A nanobody against single-stranded DNA-binding protein

The binder covers a surface of single-stranded DNA-binding protein formed by two strands, the short loop joining them, and a neighboring helix. All structures and binding outcomes here are computational predictions, not experimental measurements.

Target sequence: MNSVQILGNLARDPEVRFTKTGRAVASFTVAATNTYFDSTTNEQKEQTAFINCVAWGKLGEAAGNLRKGSRCFVEGRLNTRSYETQDGQKRYVTEVVANFVGTSLDTQNTDSFGGGSSNFDNFGSSNDENIPF

Starting nanobody: QVQLQESGGGLVQPGGSLRLSCAASGSGFSDYSLGWYRQAPGKQREQVATIGRLGTTFYADSVKGRFTISRDNAKNTVYLQMNSLKPEDTAVYYCNAYREDRSGREHVSWGQGTQVTVSS

Computed backbone of the complex, before any changes:
Amino acid sequence: MNSVQILGNLARDPEVRFTKTGRAVASFTVAATNTYFDSTTNEQKEQTAFINCVAWGKLGEAAGNLRKGSRCFVEGRLNTRSYETQDGQKRYVTEVVANFVGTSLDTQNTDSFGGGSSNFDNFGSSNDENIPF
Amino acid sequence: QVQLQESGGGLVQPGGSLRLSCAASGSGFSDYSLGWYRQAPGKQREQVATIGRLGTTFYADSVKGRFTISRDNAKNTVYLQMNSLKPEDTAVYYCNAYREDRSGREHVSWGQGTQVTVSS
Repeated sequence: MNSVQILGNLARDPEVRFTKTGRAVASFTVAATNTYFDSTTNEQKEQTAFINCVAWGKLGEAAGNLRKGSRCFVEGRLNTRSYETQDGQKRYVTEVVANFVGTSLDTQNTDSFGGGSSNFDNFGSSNDENIPF
Repeated sequence: QVQLQESGGGLVQPGGSLRLSCAASGSGFSDYSLGWYRQAPGKQREQVATIGRLGTTFYADSVKGRFTISRDNAKNTVYLQMNSLKPEDTAVYYCNAYREDRSGREHVSWGQGTQVTVSS
């Protein structure tokens, strides 16, 4: 079994590249924060993992539209690859290869959703009929 | 499948500009990623610039800031504006188009290439 689920925020804007045949690949880092209770200080503490992710093809192009701070969910698998630096040293990278990338609906670039006002009338049609369900 | 035809190549002096065009025939142009690649004599083909179906662009470091890729889906055409040309930009430039169909199968089309020569 090789399955990973990560929920967090992008640490920086994604980098989008294309293979020599034109297939998109997006690279992005998810900051996933875990909270725990420290019984010696009697306070909650946080640890953040920075998880390298890649998304291919149409998923990669879509993931490339995310920005630093975007709340996202990634489902995929772990993959380890190697490369050689210019001075000949071999380096290893572990990354999540995404099968699915989702974003929070409240991170859409509309103030009526993101502002917490819940005013859907700003979409230019009738009020309660604008709720998408 | 799309068929691709490049145009706009030629001889230009260092510091000059050229605009390459690649016209596509066939259906589905807006679903393709479009790219420009180049191959100098004795070298492998290298990526120059790519524009995705959603408009995201990528540029090789060697051309960043000097070249601009764009697409016009209404005209089924991708362009490469090449400014501040240098002798090392001399190559045959190829247009390509890439997409995945609904079954995940990849479709890649290449143009025949157009020569760009930067020489005094």

Numbering runs sequentially along each chain and follows no antibody scheme. Mutations are always in the binder, in its loops CDR1, CDR2 and CDR3. Each step is compared with the reference, the best design so far.

Initially, CDR2 lies against target Val16, Arg17 and Phe18 and the helix residues Lys58 and Glu61. CDR3 meets target Thr21, Gly22 and Arg23, while the framework hydrogen-bonds to the backbone from target Phe18 to Lys20.

1. Problem: How does the starting design respond to Leu54→Met + Thr56→Val in CDR2, with Val108→Glu in CDR3? Solution: It ranks worse, so the reference stays. Leu54 originally rests against target Glu61, Thr56 against Val16, and Val108 grazes Thr21. The variant cannot be placed reliably, so its new contacts are unknown.

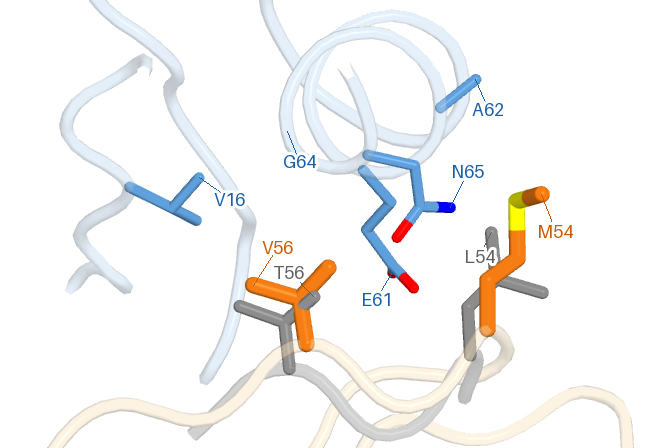
Thr56→Val + Leu54→Met near target Val16, Glu61 and Ala62, with old side chains gray, new ones orange and target residues blue. Dashes in these pictures mark polar contacts in a single prediction; the discussion ignores those that don't recur across predictions.

2. Problem: What follows from Ser33→Trp + Thr56→Ser + Glu106→Ile, one in each CDR? Solution: The variant is far less likely to bind, by the model, and is discarded. No dependable pose emerges. Ser33 sits at the edge of contact with target Phe18, Gly22 and Glu61, where tryptophan may not fit, though the other mutations could also matter.

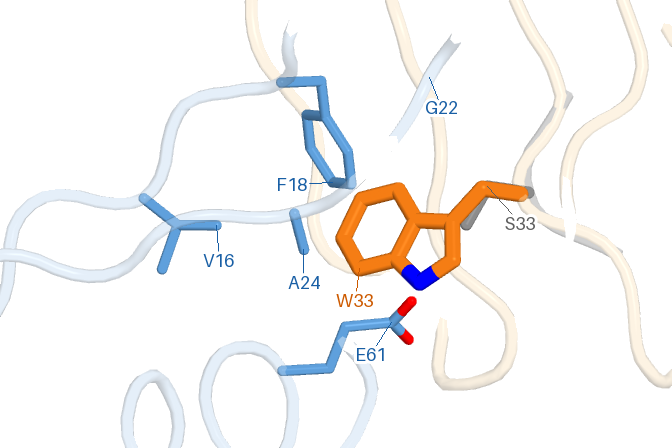
Ser33→Trp laid onto the reference pose, near target Phe18, Gly22 and Glu61.

3. Problem: How does Ser33→Gly + Phe58→Tyr + Tyr98→Asp fare? Solution: The calculation strongly disfavors it, and the reference stands. Its placement is uncertain. In CDR3, Tyr98 normally covers target Thr21, Gly22 and Arg23. Aspartate might seem a natural partner for arginine, but it gives up the broad ring, a plausible cost.

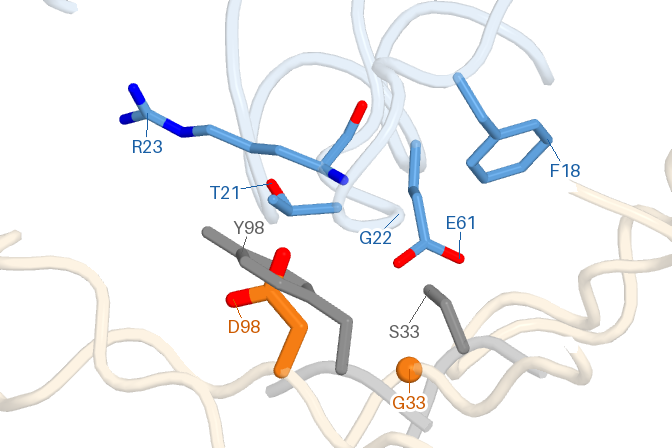
Tyr98→Asp + Ser33→Gly near target Phe18, Thr21, Gly22 and Arg23.

4. Problem: What does Gly52→Ala + Leu54→Phe + Phe58→Asp do in CDR2? Solution: The variant is predicted to bind more weakly and is dropped. Ala52 presses on target Glu61, Phe54 extends to Ala62 and Asn65, and Asp58 forms a salt bridge with Arg17. However, framework hydrogen bonds to the backbone of target Phe18 and Lys20 disappear, as does Tyr98's contact with Thr21. The gains apparently fail to cover these losses.

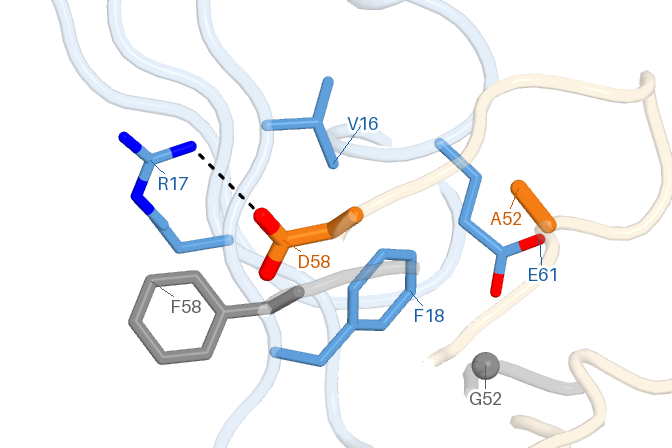
Phe58→Asp + Gly52→Ala near target Val16, Arg17, Phe18 and Glu61.

5. Problem: And Thr50→Ile + Gly52→Lys + Leu54→Ile, also in CDR2? Solution: This ranks far worse, leaving the reference unchanged. The model finds no convincing arrangement. Gly52 lies close to target Phe18 and Glu61, so a long lysine may crowd the interface despite its attraction to glutamate.

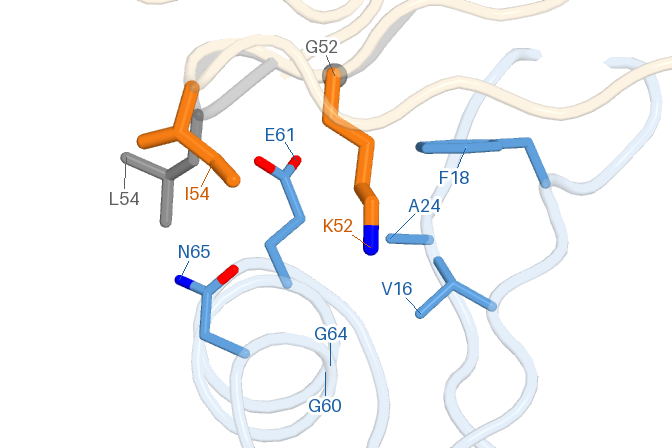
Gly52→Lys + Leu54→Ile laid onto the reference pose, near target Phe18 and Glu61.

6. Problem: What is the effect of Thr50→Ser + Gly55→Arg + Arg102→Ser? Solution: The variant is predicted to bind more tightly and becomes the reference. Ser50 keeps threonine's contact with target Phe18, and positions 55 and 102 make no consistent contact before or after. Binder Glu106 gains a salt bridge with target Arg23, while Tyr37 loses its bond to the Lys20 backbone. These contacts do not clearly explain the improvement.

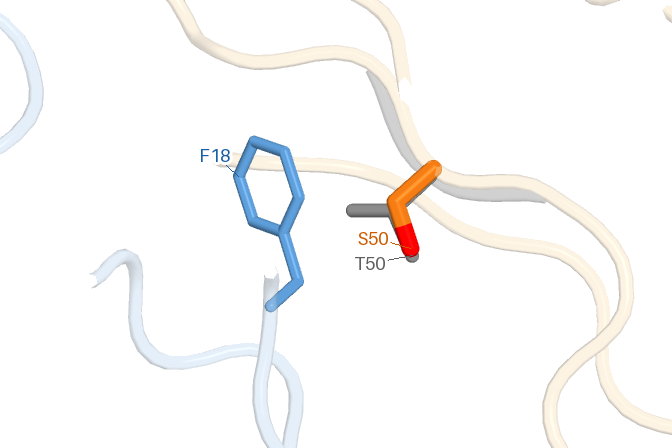
Thr50→Ser beside target Phe18.

7. Problem: What happens with Arg53→Gln in CDR2 and Asn96→His + Tyr98→Gln in CDR3? Solution: The calculation favors the set, which is carried forward. Gln53 gives up arginine's salt bridge with target Glu61 but keeps its backbone hydrogen bond there, and no longer puts a positive charge beside target Lys58. Leu54 gains contact with that lysine and a backbone bond to Glu61. His96 loses asparagine's bond to the target Thr21 backbone, while Gln98 still meets Gly22 and Arg23. A better fit along the helix may outweigh the losses.

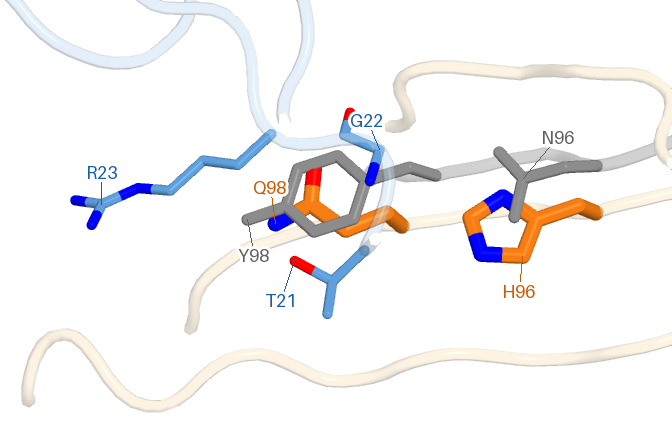
Tyr98→Gln + Asn96→His near target Thr21, Gly22 and Arg23.

8. Problem: Where does Ser50→Asn + Ile51→Val + Glu106→Thr rank? Solution: It ranks about the same, and the reference is retained. Asn50 still touches target Phe18, and position 51 stays marginal. Thr106 loses glutamate's contacts with target Thr21 and Arg23, perhaps offset by new bonds from binder Ser33 and Gln47 to the target backbone.

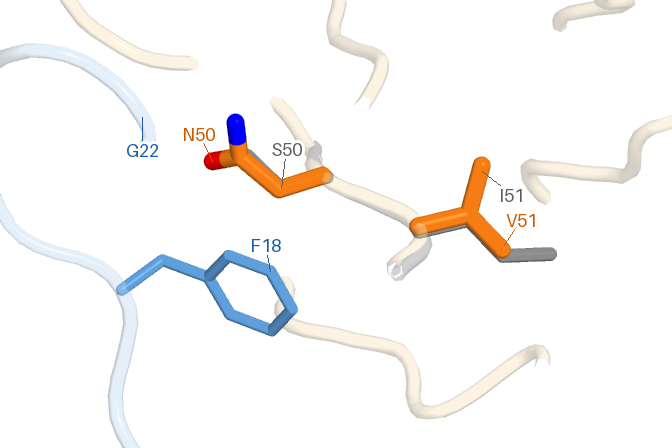
Ser50→Asn + Ile51→Val near target Phe18 and Gly22.

9. Problem: What comes of Ser50→Tyr + Leu54→Val + Gln98→Ser? Solution: Binding is predicted to be much weaker, so none is kept. Tyr50 adds contact with target Gly22, but the shorter Val54 no longer reaches Ala62. Ser98 bonds to the target Thr21 backbone yet leaves Arg23, against which binder Glu100 also stops resting. Thinner coverage of both helix and arginine is a possible cause.

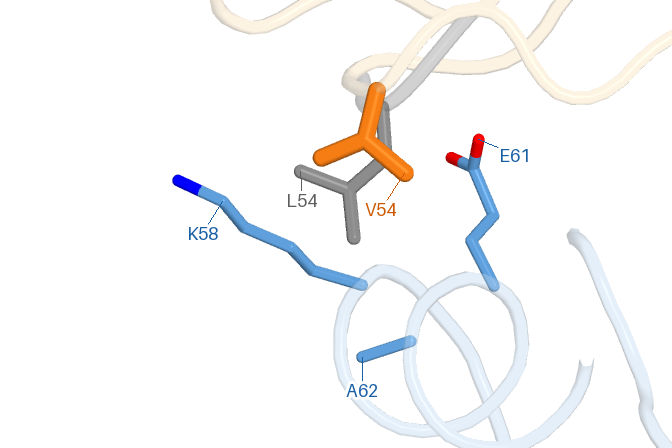
Leu54→Val near target Lys58, Glu61 and Ala62.

10. Problem: How is Ser33→Phe + Ile51→Met + Leu54→Phe judged? Solution: By the model, it is far less likely to bind, and the reference holds. There is no trustworthy pose. Phe54 replaces a leucine nestled against target Lys58, Glu61 and Ala62. It still allowed a pose in step 4, which casts some suspicion on the bulky ring at position 33.

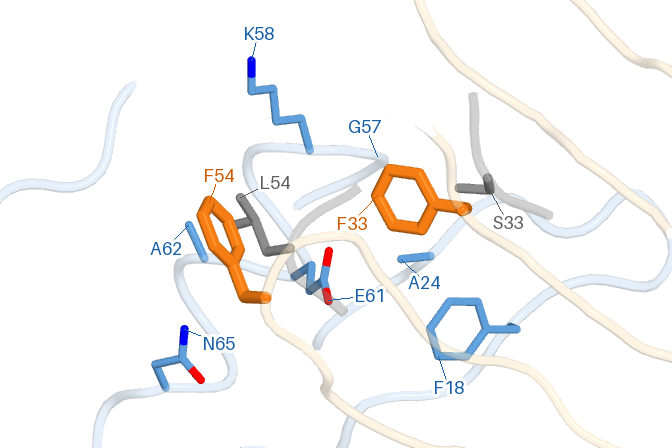
Leu54→Phe + Ser33→Phe near target Phe18, Lys58, Glu61 and Ala62.

11. Problem: What does Ser50→Gln + Gln98→Tyr + Glu100→Arg bring? Solution: This ranks better and becomes the reference. Gln50 spans target Phe18 and Gly22, and the restored Tyr98 adds Thr21 to its contacts with Gly22 and Arg23. Binder Ser33 and Gln47 gain bonds to the target backbone. Arg100 stays against target Arg23 but trades a salt bridge for like charges, and Glu106 loses its contacts. Closer fit around the target loop may compensate, so the charge reversal need not itself be helpful.

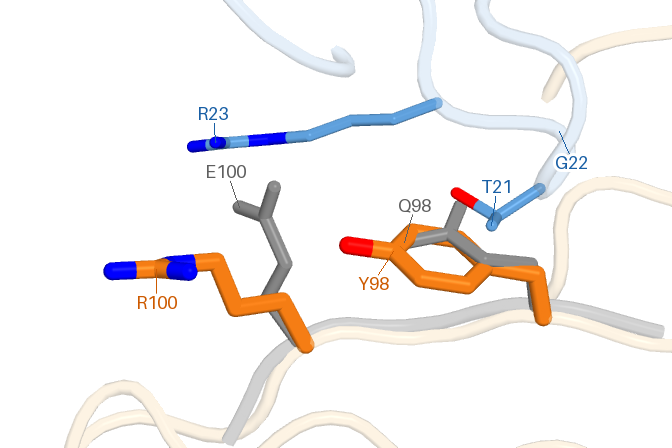
Gln98→Tyr + Glu100→Arg near target Thr21, Gly22 and Arg23.

12. Problem: What about Ile51→Tyr + Gly52→Asn + Tyr98→Gln? Solution: It is heavily disfavored by the calculation and is set aside. The binder cannot be positioned with confidence. Gln98 belonged to an earlier reference, so the larger side chains at 51 and 52, beside target Phe18, are the likelier cause.

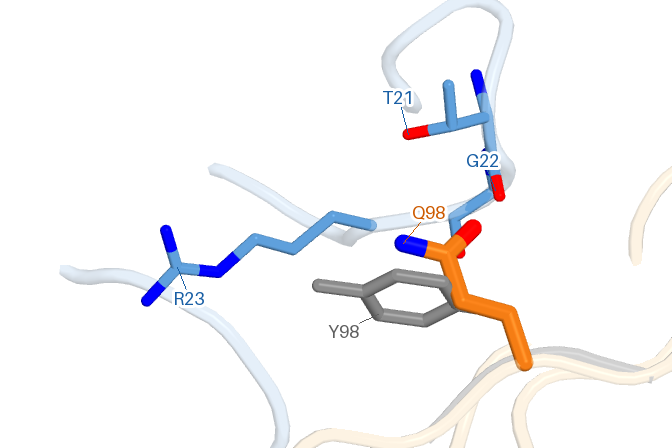
Tyr98→Gln laid onto the reference pose, near target Thr21, Gly22 and Arg23.

13. Problem: How does CDR2 respond to Gln53→Glu + Leu54→Lys + Phe58→Val? Solution: Predicted binding weakens, and the reference stays. On paper the new charges complement target Lys58 and Glu61, but the binder shifts and both residues leave the helix. Glu53 only brushes target Lys20, Lys54 lies against Thr21, and Val58 touches Val16 and Phe18. The backbone bonds from binder positions 53 to 55 to target Glu61 are gone.

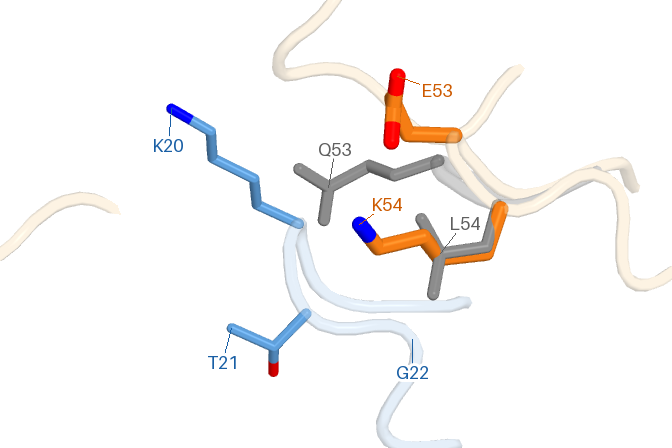
Leu54→Lys + Gln53→Glu, with the old binder laid onto the new pose, near target Lys20, Thr21 and Gly22.

14. Problem: What results from Thr56→Ile + Phe58→Leu + Tyr98→Leu? Solution: The variant ranks far worse and is not adopted. Ile56 still contacts target Val16, Phe18 and Glu61, but lacks the hydroxyl that lets threonine hydrogen-bond to Glu61. Leu58 stays on target Phe18, while Leu98 loses Thr21. The missing hydroxyl and reduced loop coverage could both contribute.

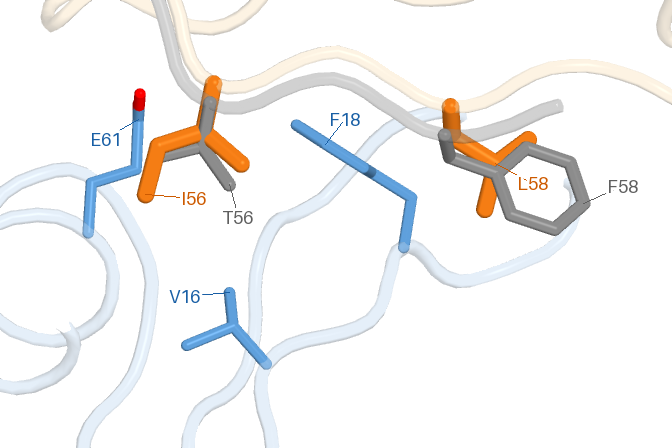
Thr56→Ile + Phe58→Leu near target Val16, Phe18 and Glu61.

15. Problem: How does Gln50→Met + Phe58→Ile + Tyr98→Phe compare? Solution: Predicted binding is essentially unchanged, so the reference remains. Met50 keeps glutamine's contacts, Ile58 touches target Val16 as well as Phe18, and Phe98 covers Thr21, Gly22 and Arg23 as tyrosine does. This suggests that the ring at 98 matters more than its hydroxyl, and that 58 need not be aromatic.

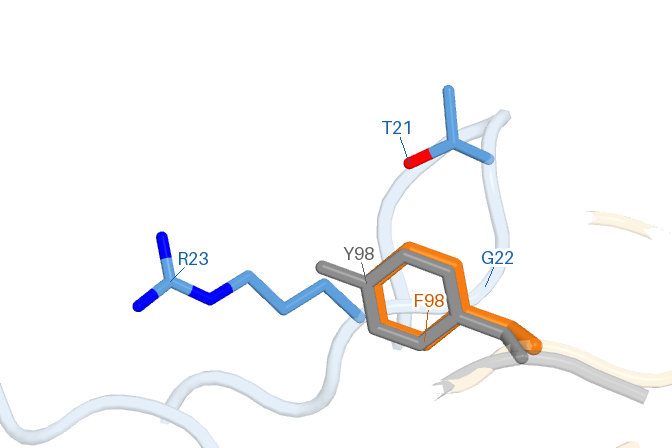
Tyr98→Phe near target Thr21, Gly22 and Arg23.

16. Problem: What is the outcome of Gly52→Val + Leu54→Asn + Tyr98→Glu? Solution: The model rates it far less likely to bind, and it is rejected. No reliable complex emerges. Valine adds bulk near target Phe18 and Glu61, asparagine removes leucine's nonpolar surface from the helix, and glutamate removes the ring from the target loop. Any of these could be responsible.

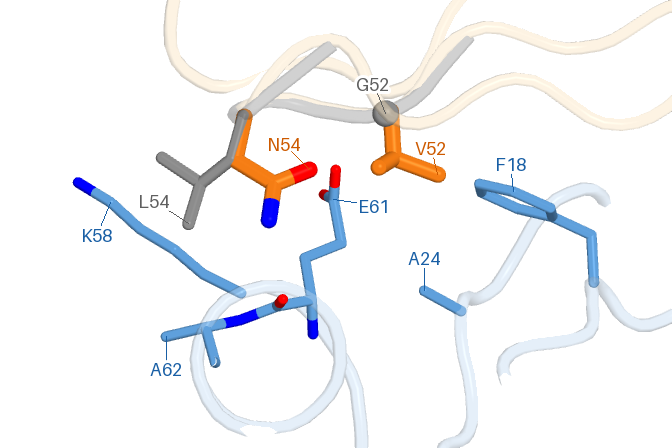
Leu54→Asn + Gly52→Val laid onto the reference pose, near target Phe18, Lys58, Glu61 and Ala62.

The best design comes from step 11 and ranks far better than the start, with a confidently predicted interface. Its net mutations are Thr50→Gln + Arg53→Gln + Gly55→Arg + Asn96→His + Glu100→Arg + Arg102→Ser.

Final sequence: QVQLQESGGGLVQPGGSLRLSCAASGSGFSDYSLGWYRQAPGKQREQVAQIGQLRTTFYADSVKGRFTISRDNAKNTVYLQMNSLKPEDTAVYYCHAYRRDSSGREHVSWGQGTQVTVSS

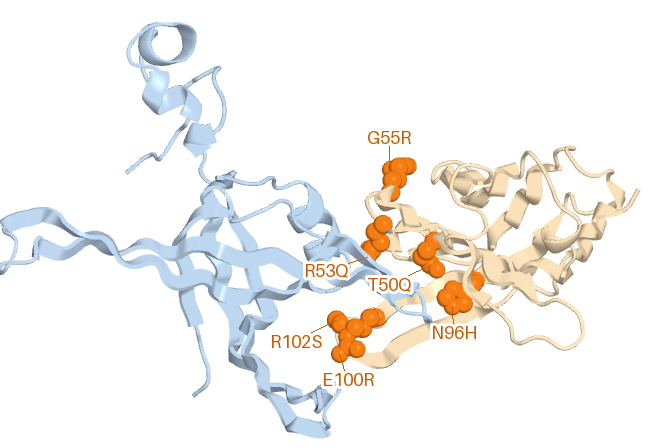
The final complex, with the target pale blue, the binder pale orange and side chains that differ from the start as orange spheres.

Since mutations always come in groups, preferences at single positions are inferences. The predictions favor a CDR2 whose backbone, from 53 to 56, hydrogen-bonds to target Glu61. Neutral Gln53 lies beside target Lys58, nonpolar Leu54 covers the helix, and Thr56 offers Glu61 a hydroxyl. Target Phe18 is well served by glutamine or methionine at binder position 50 and phenylalanine or isoleucine at 58. Over target Thr21, Gly22 and Arg23, an aromatic ring at 98 gives the broadest coverage, though glutamine is workable. Binder Ser33, Tyr37 and Gln47 secure the target backbone around the loop.

The predictions disfavor every variant that replaces binder Ser33, Gly52, Leu54 or Thr56. They argue especially against bulk at 33 or 52, an acid at 98, and pursuing salt bridges at the expense of close fit and backbone hydrogen bonds.